# Study Questions on a Minibinder for an Alicyclobacillus Diphosphokinase

The target is 2-amino-4-hydroxy-6-hydroxymethyldihydropteridine diphosphokinase from Alicyclobacillus.

Target sequence: MAHPLHDAYIGAGSNVGRRIVHLGRAMEGLRPLGELAAVSSVYETAPVGYLDQGDFLNLAVHLRTPLAPHELLRALLAIEAQAGRTREIRFGPRTLDLDLLLYDDLALDTPELTLPHPRMWQRAFVMVPLAELRPDGLAPTGETWAALAARLREKGEVHEVGRFW

Starting binder sequence, the first parent sequence: SEYLKEGEAQFEKAKEDLKDVDPKIVKRLRMQSMVLIMDQMENPDEDSAEKEAEKLLKMAKKEKSKALVALMKKQKKLVKKVKKDMKALRQ

Predicted structure:
Amino acid sequence: MAHPLHDAYIGAGSNVGRRIVHLGRAMEGLRPLGELAAVSSVYETAPVGYLDQGDFLNLAVHLRTPLAPHELLRALLAIEAQAGRTREIRFGPRTLDLDLLLYDDLALDTPELTLPHPRMWQRAFVMVPLAELRPDGLAPTGETWAALAARLREKGEVHEVGRFW
Amino acid sequence: SEYLKEGEAQFEKAKEDLKDVDPKIVKRLRMQSMVLIMDQMENPDEDSAEKEAEKLLKMAKKEKSKALVALMKKQKKLVKKVKKDMKALRQ
């Protein structure tokens, strides 16, 4: 019996240590969770407001998965933990961030998980790689993801550094 | 980057010779190879990318494809070239 596959979109970021290695290991961690239908180019973004953080590498993933939304969230948290992320130091280094952005057309608002991700639509470092995967997607503003990403990119520096997928 | 373009070109050149290898394995090795090139570019004093490239070569040997092994040897050599070139730029 085949389980139905759901279309999940995941944002991945790293700003500490061997950033690209952390992103690559994240892709390997996602592989058993379903089908990696697409992975964007890798983008580098400057920190906003000179917050004494290193530049982020960011990418987006289209994962086709049989997991339910909260099951997928827990799996993403486990991948972050394996990358050595710690909560012992507030505002400490983040080796890997994995954000569940979208799951099918589902709207969800629970204490653990809000879908669509509430801040994705304002973030160039999310929308630029995400628009690469689905440029014709529609944002709540009525803009395509491509148009929204272009508009957000005008406000900050986001540049492609390469592609490993 | 010139190194990423070369790495991708090596996979494209080998494409026909790899038609009998599981495409999921080729895609996985391609992704991991590009990661290692980028890693070595950012960390030219480190040996870790070269060590990981050797692990990828060992994975390729399990697939019983001479073409895949030859390709992964070229990818490992490219990672070494990145290290050498980046050190030369410091002088």

Nothing here was measured at the bench: the structures and the effects on binding are all computed predictions.

## Mutant 1: R28Y, R30W, Q32K

I'm deciding whether to order a mutant with three replacements in the binder's helix 2. Arg28 lies against the target's Glu28 and Arg31, pairing with the glutamate's charge but sitting close to the arginine's like charge. Arg30 has no steady contact, and Gln32 hydrogen-bonds to Glu28. Does R28Y, R30W, Q32K bind better or worse than the parent sequence?

Worse; binding is predicted to drop, so the parent sequence stays. Tyr28 keeps a hydrogen bond to Glu28, Trp30 reaches Phe164 and Trp165, and Lys32 forms a new salt bridge with Glu28. These contacts look favorable, so they don't explain the drop; losing Arg28's charge pairing may contribute.

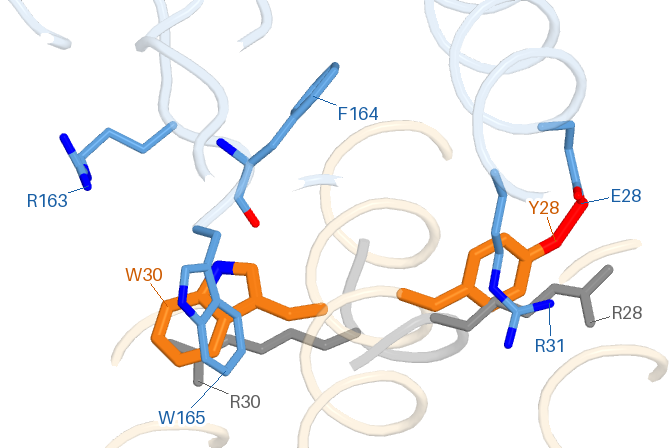
Close-up of R28Y and R30W near target residues Glu28, Arg31, Phe164 and Trp165, with old side chains gray, new ones orange and the target's residues blue. Here and below, any dashes link polar atoms that lie close in one sampled model; the description keeps to bonds found in a majority of the models.

## Mutant 2: Q32N, M38W, D39F

Explain how these helix 2 replacements change binding. In the parent sequence, Gln32 hydrogen-bonds to the target's Glu28. Met38 sits among Ile20, Val42, Val161, Gly162 and Phe164, while Asp39 forms a salt bridge with Arg18 and touches Ile20 and Val21.

They are predicted to erode binding severely, and the parent sequence stays. The model finds no placement it trusts, so there are no new contacts to interpret. One likely factor is that phenylalanine cannot replace Asp39's negative charge beside Arg18, but the three effects can't be separated.

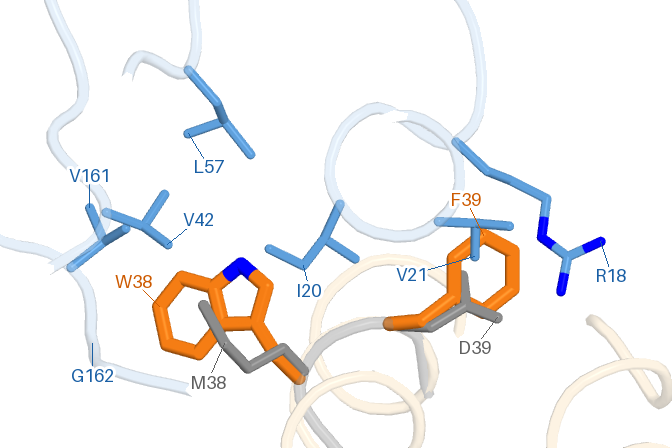
Close-up of M38W and D39F, laid onto the earlier design's pose, with target residues including Arg18, Ile20, Val21 and Gly162.

## Mutant 3: R28N, M31F, M38S

Could this trio give the binder a tighter hold on the target? Arg28 still pairs with the target's Glu28, near Arg31. Met31 rests on Met27, Glu28, Phe164 and Trp165, and Met38 fills its largely greasy site around Ile20 and Phe164. All three are on helix 2.

No, a much looser hold is predicted, and the parent sequence is kept. The mutant's position on the target is too uncertain to read contacts from. Serine is smaller and more polar than methionine, which probably suits the site around Ile20 poorly, though the other two replacements may share the blame.

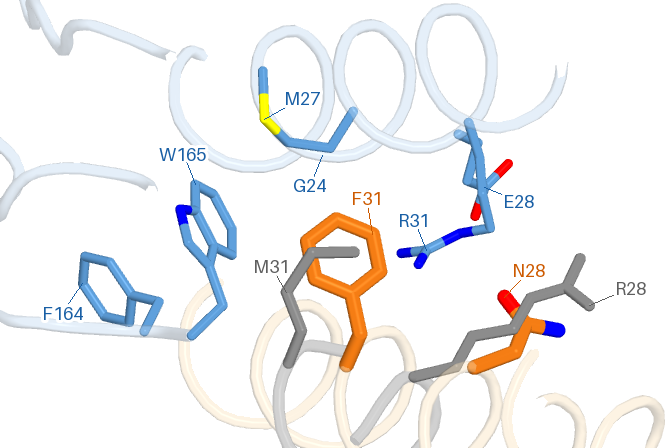
Close-up of M31F and R28N, with target residues including Met27, Glu28, Arg31, Phe164 and Trp165.

## Mutant 4: R30Y, D45E, S48E

Is this mutant something I'd regret ordering, binding-wise? Arg30, on helix 2, and Asp45, in the loop that follows, have no steady target contact. Ser48, on helix 3, hydrogen-bonds to the target's Arg18.

No, it is predicted to improve binding, and it becomes the parent sequence. Tyr30 now packs against Phe164 and Trp165, and Glu48 lies against Arg18. Glu45 still touches nothing, and Met38 loses its contact with Val161. An aromatic ring beside two aromatic residues, and a negative charge near Arg18, plausibly help, but their shares are unknown.

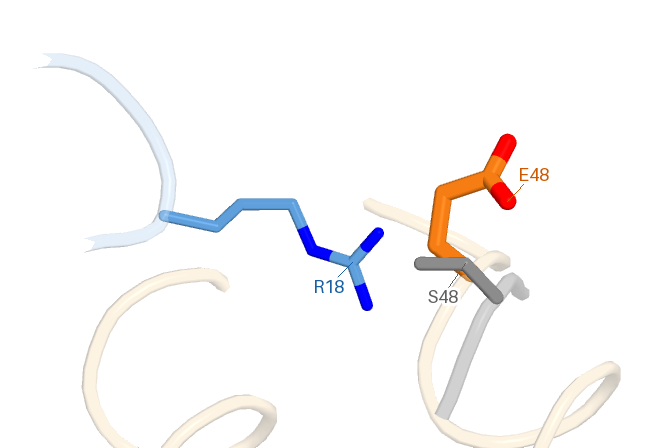
Close-up of S48E beside target residue Arg18.

## Mutant 5: M31K, M38R, E52R

I'm deciding whether to order this mutant, which adds three positive charges. On helix 2, Met31 packs against the target's Met27, Glu28, Phe164 and Trp165, and Met38 against Ile20 and Phe164. Glu52, on helix 3, has no steady contact. Better or worse than the new parent sequence?

Much worse, by prediction, so the parent sequence is unchanged. No dependable arrangement of the complex emerges. The likely trouble is charged side chains taking over from methionines at mostly apolar sites, though E52R came along too and its effect is not isolated.

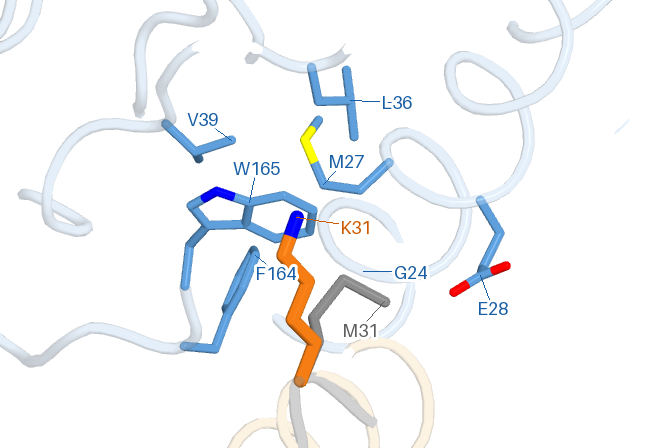
Close-up of M31K, laid onto the earlier design's pose, with target residues including Met27, Glu28, Phe164 and Trp165.

## Mutant 6: Q32L

Explain how Q32L changes binding to the target. Gln32, on helix 2, now only grazes the target's Glu28.

It is predicted to boost binding, and Leu32 joins the parent sequence. Leucine makes fuller contact with Glu28, presumably through the carbon part of that side chain. With a single replacement, the gain belongs to this position. Giving up a polar group that was making little contact probably costs little.

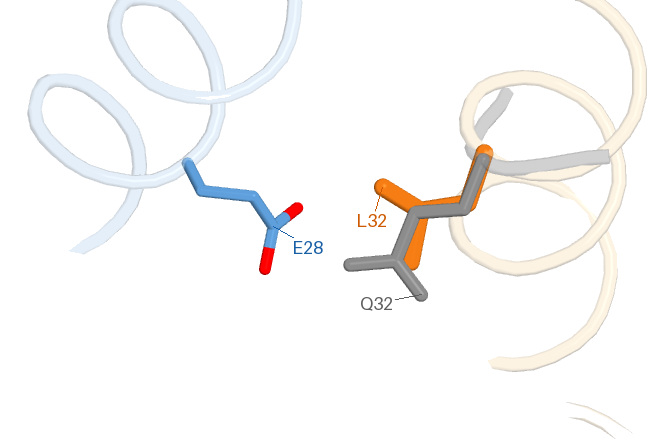
Close-up of Q32L beside target residue Glu28.

## Mutant 7: N43F

Could N43F give the binder a tighter hold on the target? Asn43 sits in the loop after helix 2, where it brushes the target's Arg18.

No, a far looser hold is predicted, and Asn43 stays. Phe43 does pack against Gly17 and Arg18, Leu4 gains Phe164, and Val35 gains Trp165. Yet Lys27 and Tyr30 both lose Trp165, and Met31 loses Met27. The bulky ring may disturb helix 2's contacts, though this doesn't fully explain so large a drop.

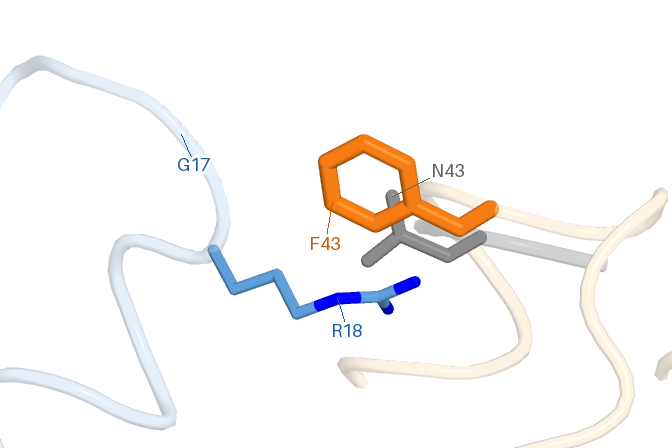
Close-up of N43F beside target residues Gly17 and Arg18.

## Mutant 8: N43F, E48Y, K55E

Is this mutant, which combines N43F with two helix 3 replacements, something I'd regret ordering, binding-wise? Asn43 brushes the target's Arg18, Glu48 packs against the same arginine, and Lys55 has no steady contact.

No, it is predicted to improve binding, and it becomes the parent sequence. Phe43 packs on Arg18; Tyr48 covers Arg18 and Val21 and hydrogen-bonds to Arg25. The loop's Glu46 gains a salt bridge with Arg18, while Glu55 touches nothing. Tyrosine's combination of ring and polar group seems to suit this spot. Phe43 evidently depends on its company, but which partner matters is not isolated.

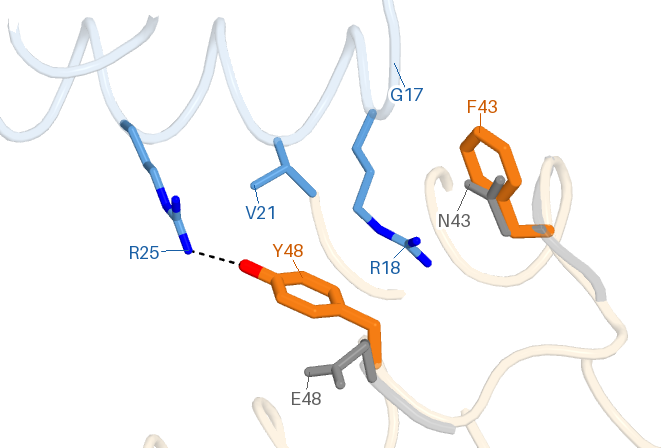
Close-up of E48Y and N43F, with target residues Gly17, Arg18, Val21 and Arg25.

## Mutant 9: L4Q, R28Y, M38S

I'm deciding whether to order this mutant. Leu4, on helix 1, skims the target's Val161, Gly162 and Arg163. On helix 2, Arg28 pairs with Glu28 near Arg31, and Met38 now packs on Ile20 and Gly162. Does it bind better or worse than the parent sequence?

Far worse, by prediction; the parent sequence stands. The modelled complex is too unsure to show what the new residues touch. Two apolar side chains become polar and Arg28's charge disappears, any of which could hurt.

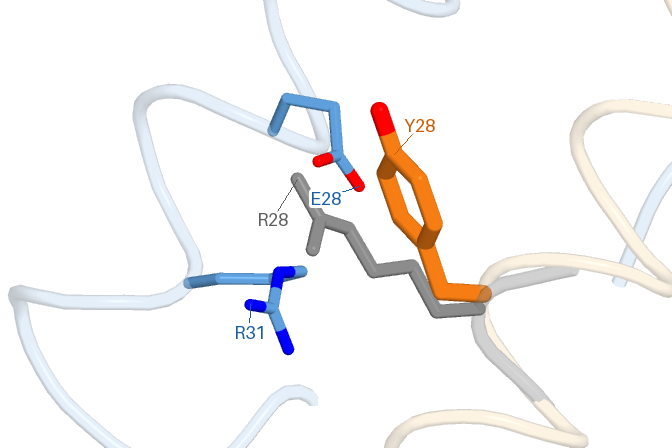
Close-up of R28Y, laid onto the earlier design's pose, with target residues Glu28 and Arg31.

## Mutant 10: V35I, F43N, Y48S

Explain how these replacements change binding. Val35, on helix 2, packs against the target's Ile20, Val21 and Phe164. Phe43 lies on Arg18, and Tyr48 contacts Arg18, Val21 and Arg25. Asn43 and Ser48 are the starting design's residues.

They are predicted to erode binding, so the parent sequence stays. Ile35 trades Val21 for Gly24, while Asn43 and Ser48 merely skim Arg18. Glu46 loses its salt bridge with Arg18, although Glu52 gains one and Asp39 reaches Ile20; Met31 also lets go of Glu28. Losing two aromatic rings near Arg18 is a plausible cause.

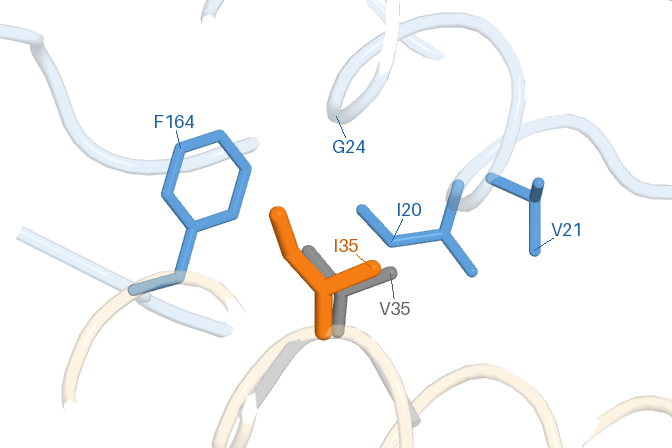
Close-up of V35I, with target residues Ile20, Val21, Gly24 and Phe164.

## Mutant 11: L32V, E42Q, E46K

Could this mutant give the binder a tighter hold on the target? Leu32 packs on the target's Glu28. Glu42, near the end of helix 2, forms a salt bridge with Arg19, and Glu46, in the loop, forms one with Arg18.

No, a far looser hold is predicted, with no change to the parent sequence. The model can't fix where the mutant sits. Glutamine removes a negative charge facing Arg19, and lysine sets a positive charge near Arg18, so weaker charge pairing is the likely theme.

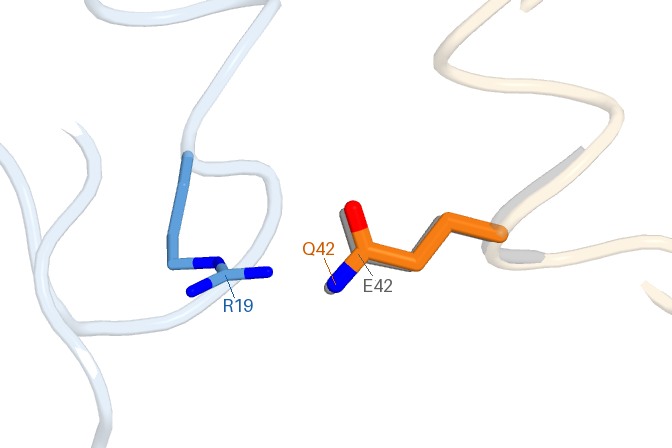
Close-up of E42Q, laid onto the earlier design's pose, beside target residue Arg19.

## Mutant 12: M31I, E42N, F43Y

Is this mutant something I'd regret ordering, binding-wise? Met31 packs against the target's Met27, Glu28, Phe164 and Trp165. Glu42 has its salt bridge with Arg19, and Phe43 lies on Arg18.

Probably; binding is predicted to get much worse, and the parent sequence is retained. Again, there is no trustworthy pose to inspect. Asparagine has no charge to offer Arg19, a likely loss, but the contributions of Ile31 and Tyr43 remain unknown.

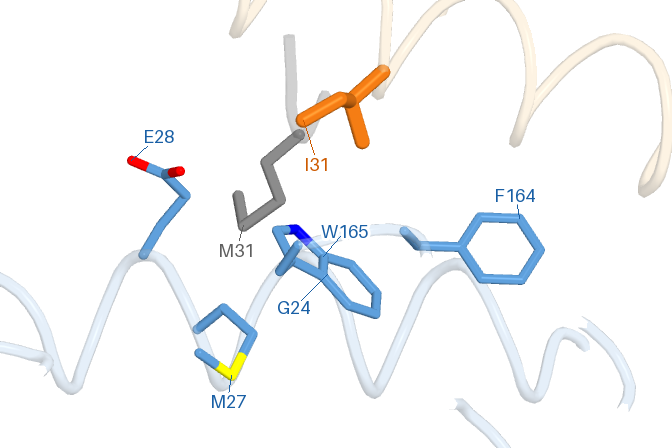
Close-up of M31I, with target residues including Met27, Glu28, Phe164 and Trp165.

## Mutant 13: K27L, M38V, F43N

I'm deciding whether to order this mutant. On helix 2, Lys27 packs against the target's Trp165 and Met38 against Ile20 and Gly162. In the loop, Phe43 covers Arg18. Better or worse than the parent sequence?

Much worse, according to the prediction, and the parent sequence holds. How the mutant would dock is left unresolved. Valine is apolar like methionine but smaller, so it may fill the site at 38 less well; the other two replacements could matter just as much.

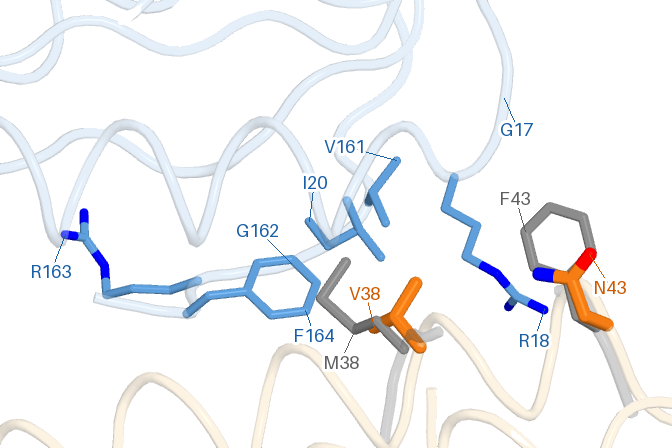
Close-up of M38V and F43N, with target residues including Arg18, Ile20, Gly162 and Phe164.

## Mutant 14: Y30M, V35A, E42I

Explain how these helix 2 replacements change binding. Tyr30 packs on the target's Phe164 and Trp165, Val35 on Ile20, Val21 and Phe164, and Glu42 pairs with Arg19.

They are predicted to erode binding badly, so all three old residues stay. No contacts can be assigned with confidence. The mutant gives up an aromatic ring, some apolar bulk and a negative charge at once, and any of these losses might be responsible.

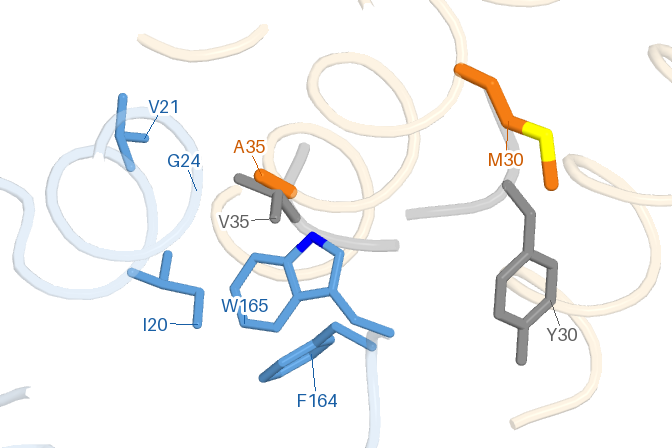
Close-up of V35A and Y30M, with target residues including Ile20, Val21, Phe164 and Trp165.

## Mutant 15: M38S

Could M38S, on its own, give the binder a tighter hold on the target? Met38, on helix 2, packs against the target's Ile20 and Gly162.

No, a far looser hold is predicted, and Met38 stays. The single replacement is enough to leave the model without a convincing complex. Here the loss can be pinned to position 38: small, polar serine probably can't replace methionine's apolar bulk.

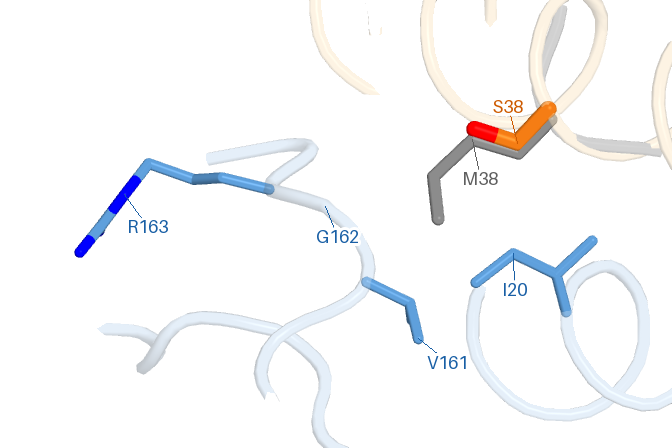
Close-up of M38S, laid onto the earlier design's pose, with target residues Ile20, Val161, Gly162 and Arg163.

## Mutant 16: R28N, M31V, F43E

Is this mutant something I'd regret ordering, binding-wise? Arg28 pairs with the target's Glu28 near Arg31, Met31 packs on Met27, Glu28, Phe164 and Trp165, and Phe43 lies on Arg18.

Probably; binding is predicted to get far worse, and the parent sequence is unchanged. The new side chains have no reliably modelled positions. Asparagine can't supply Arg28's positive charge opposite Glu28, a likely cost. Glu43 brings a charge opposite to Arg18's, but any benefit doesn't rescue the mutant.

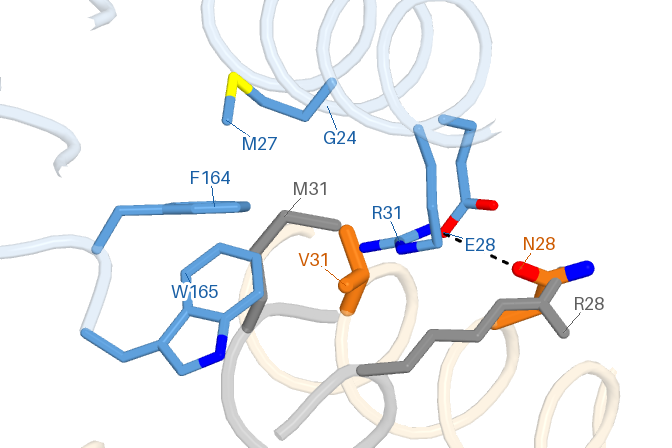
Close-up of M31V and R28N, with target residues including Met27, Glu28, Arg31, Phe164 and Trp165.

## Mutant 17: E46D

I'm deciding whether to order the E46D mutant. Glu46, in the loop between helices 2 and 3, forms a salt bridge with the target's Arg18. Does it bind better or worse than the parent sequence?

Neither; binding is predicted to be about the same, so Glu46 stays. Asp46 keeps the salt bridge, and Phe43 also touches Gly17. The retained negative charge probably matters more than the side chain's length.

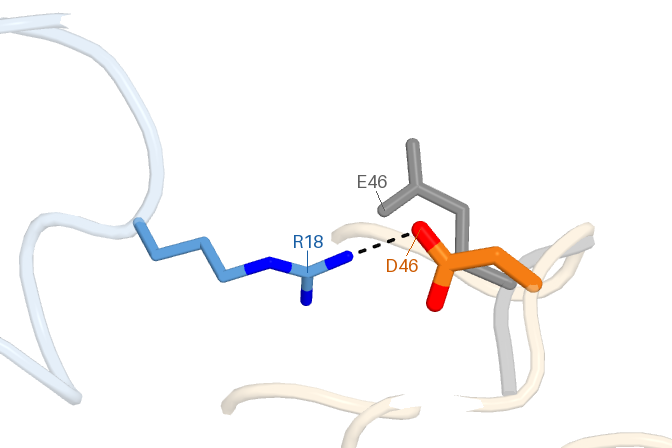
Close-up of E46D beside target residue Arg18.

## The final design and what this target wants

The best design is the parent sequence set by mutant 8 and unchanged since. It carries R30Y, Q32L, N43F, D45E, S48Y and K55E relative to the start, and is predicted to bind far better.

Final binder sequence: SEYLKEGEAQFEKAKEDLKDVDPKIVKRLYMLSMVLIMDQMEFPEEDYAEKEAEELLKMAKKEKSKALVALMKKQKKLVKKVKKDMKALRQ

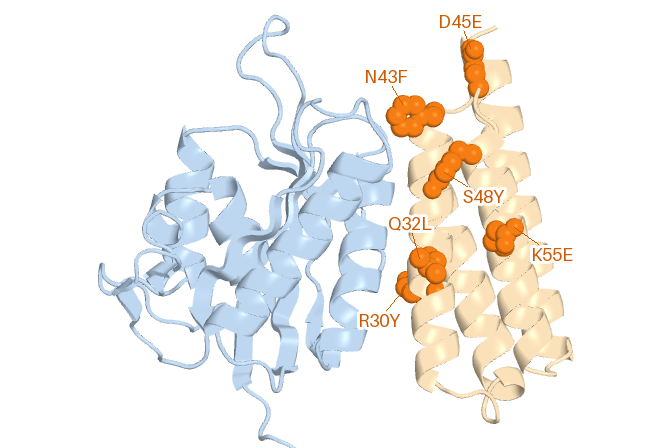
The whole final complex, with the target pale blue, the binder pale orange and the side chains that differ from the start shown as orange spheres.

The predictions favor a helix 2 with an apolar face and charged residues placed to match the target. Methionine is favored at 38, where serine alone is very costly and tryptophan, arginine and valine fail in company. Methionine at 31 and valine at 35 also look worth keeping, though their replacements were only tested in groups. Tyrosine at 30 suits Phe164 and Trp165, and leucine at 32 suits Glu28.

For charge, the predictions favor arginine at 28 facing Glu28, and negative residues at 39, 42 and 46 facing Arg18 and Arg19. Only at 46 is there a single-replacement test, and there aspartate serves as well as glutamate. Phenylalanine at 43 is favored alongside Tyr48 and Glu55, not by itself.

What to avoid, on these predictions, is polar or charged side chains at 38, loss of negative charge facing the arginines, and judging a replacement by its new contacts alone. Whether any of these designs really binds remains unknown.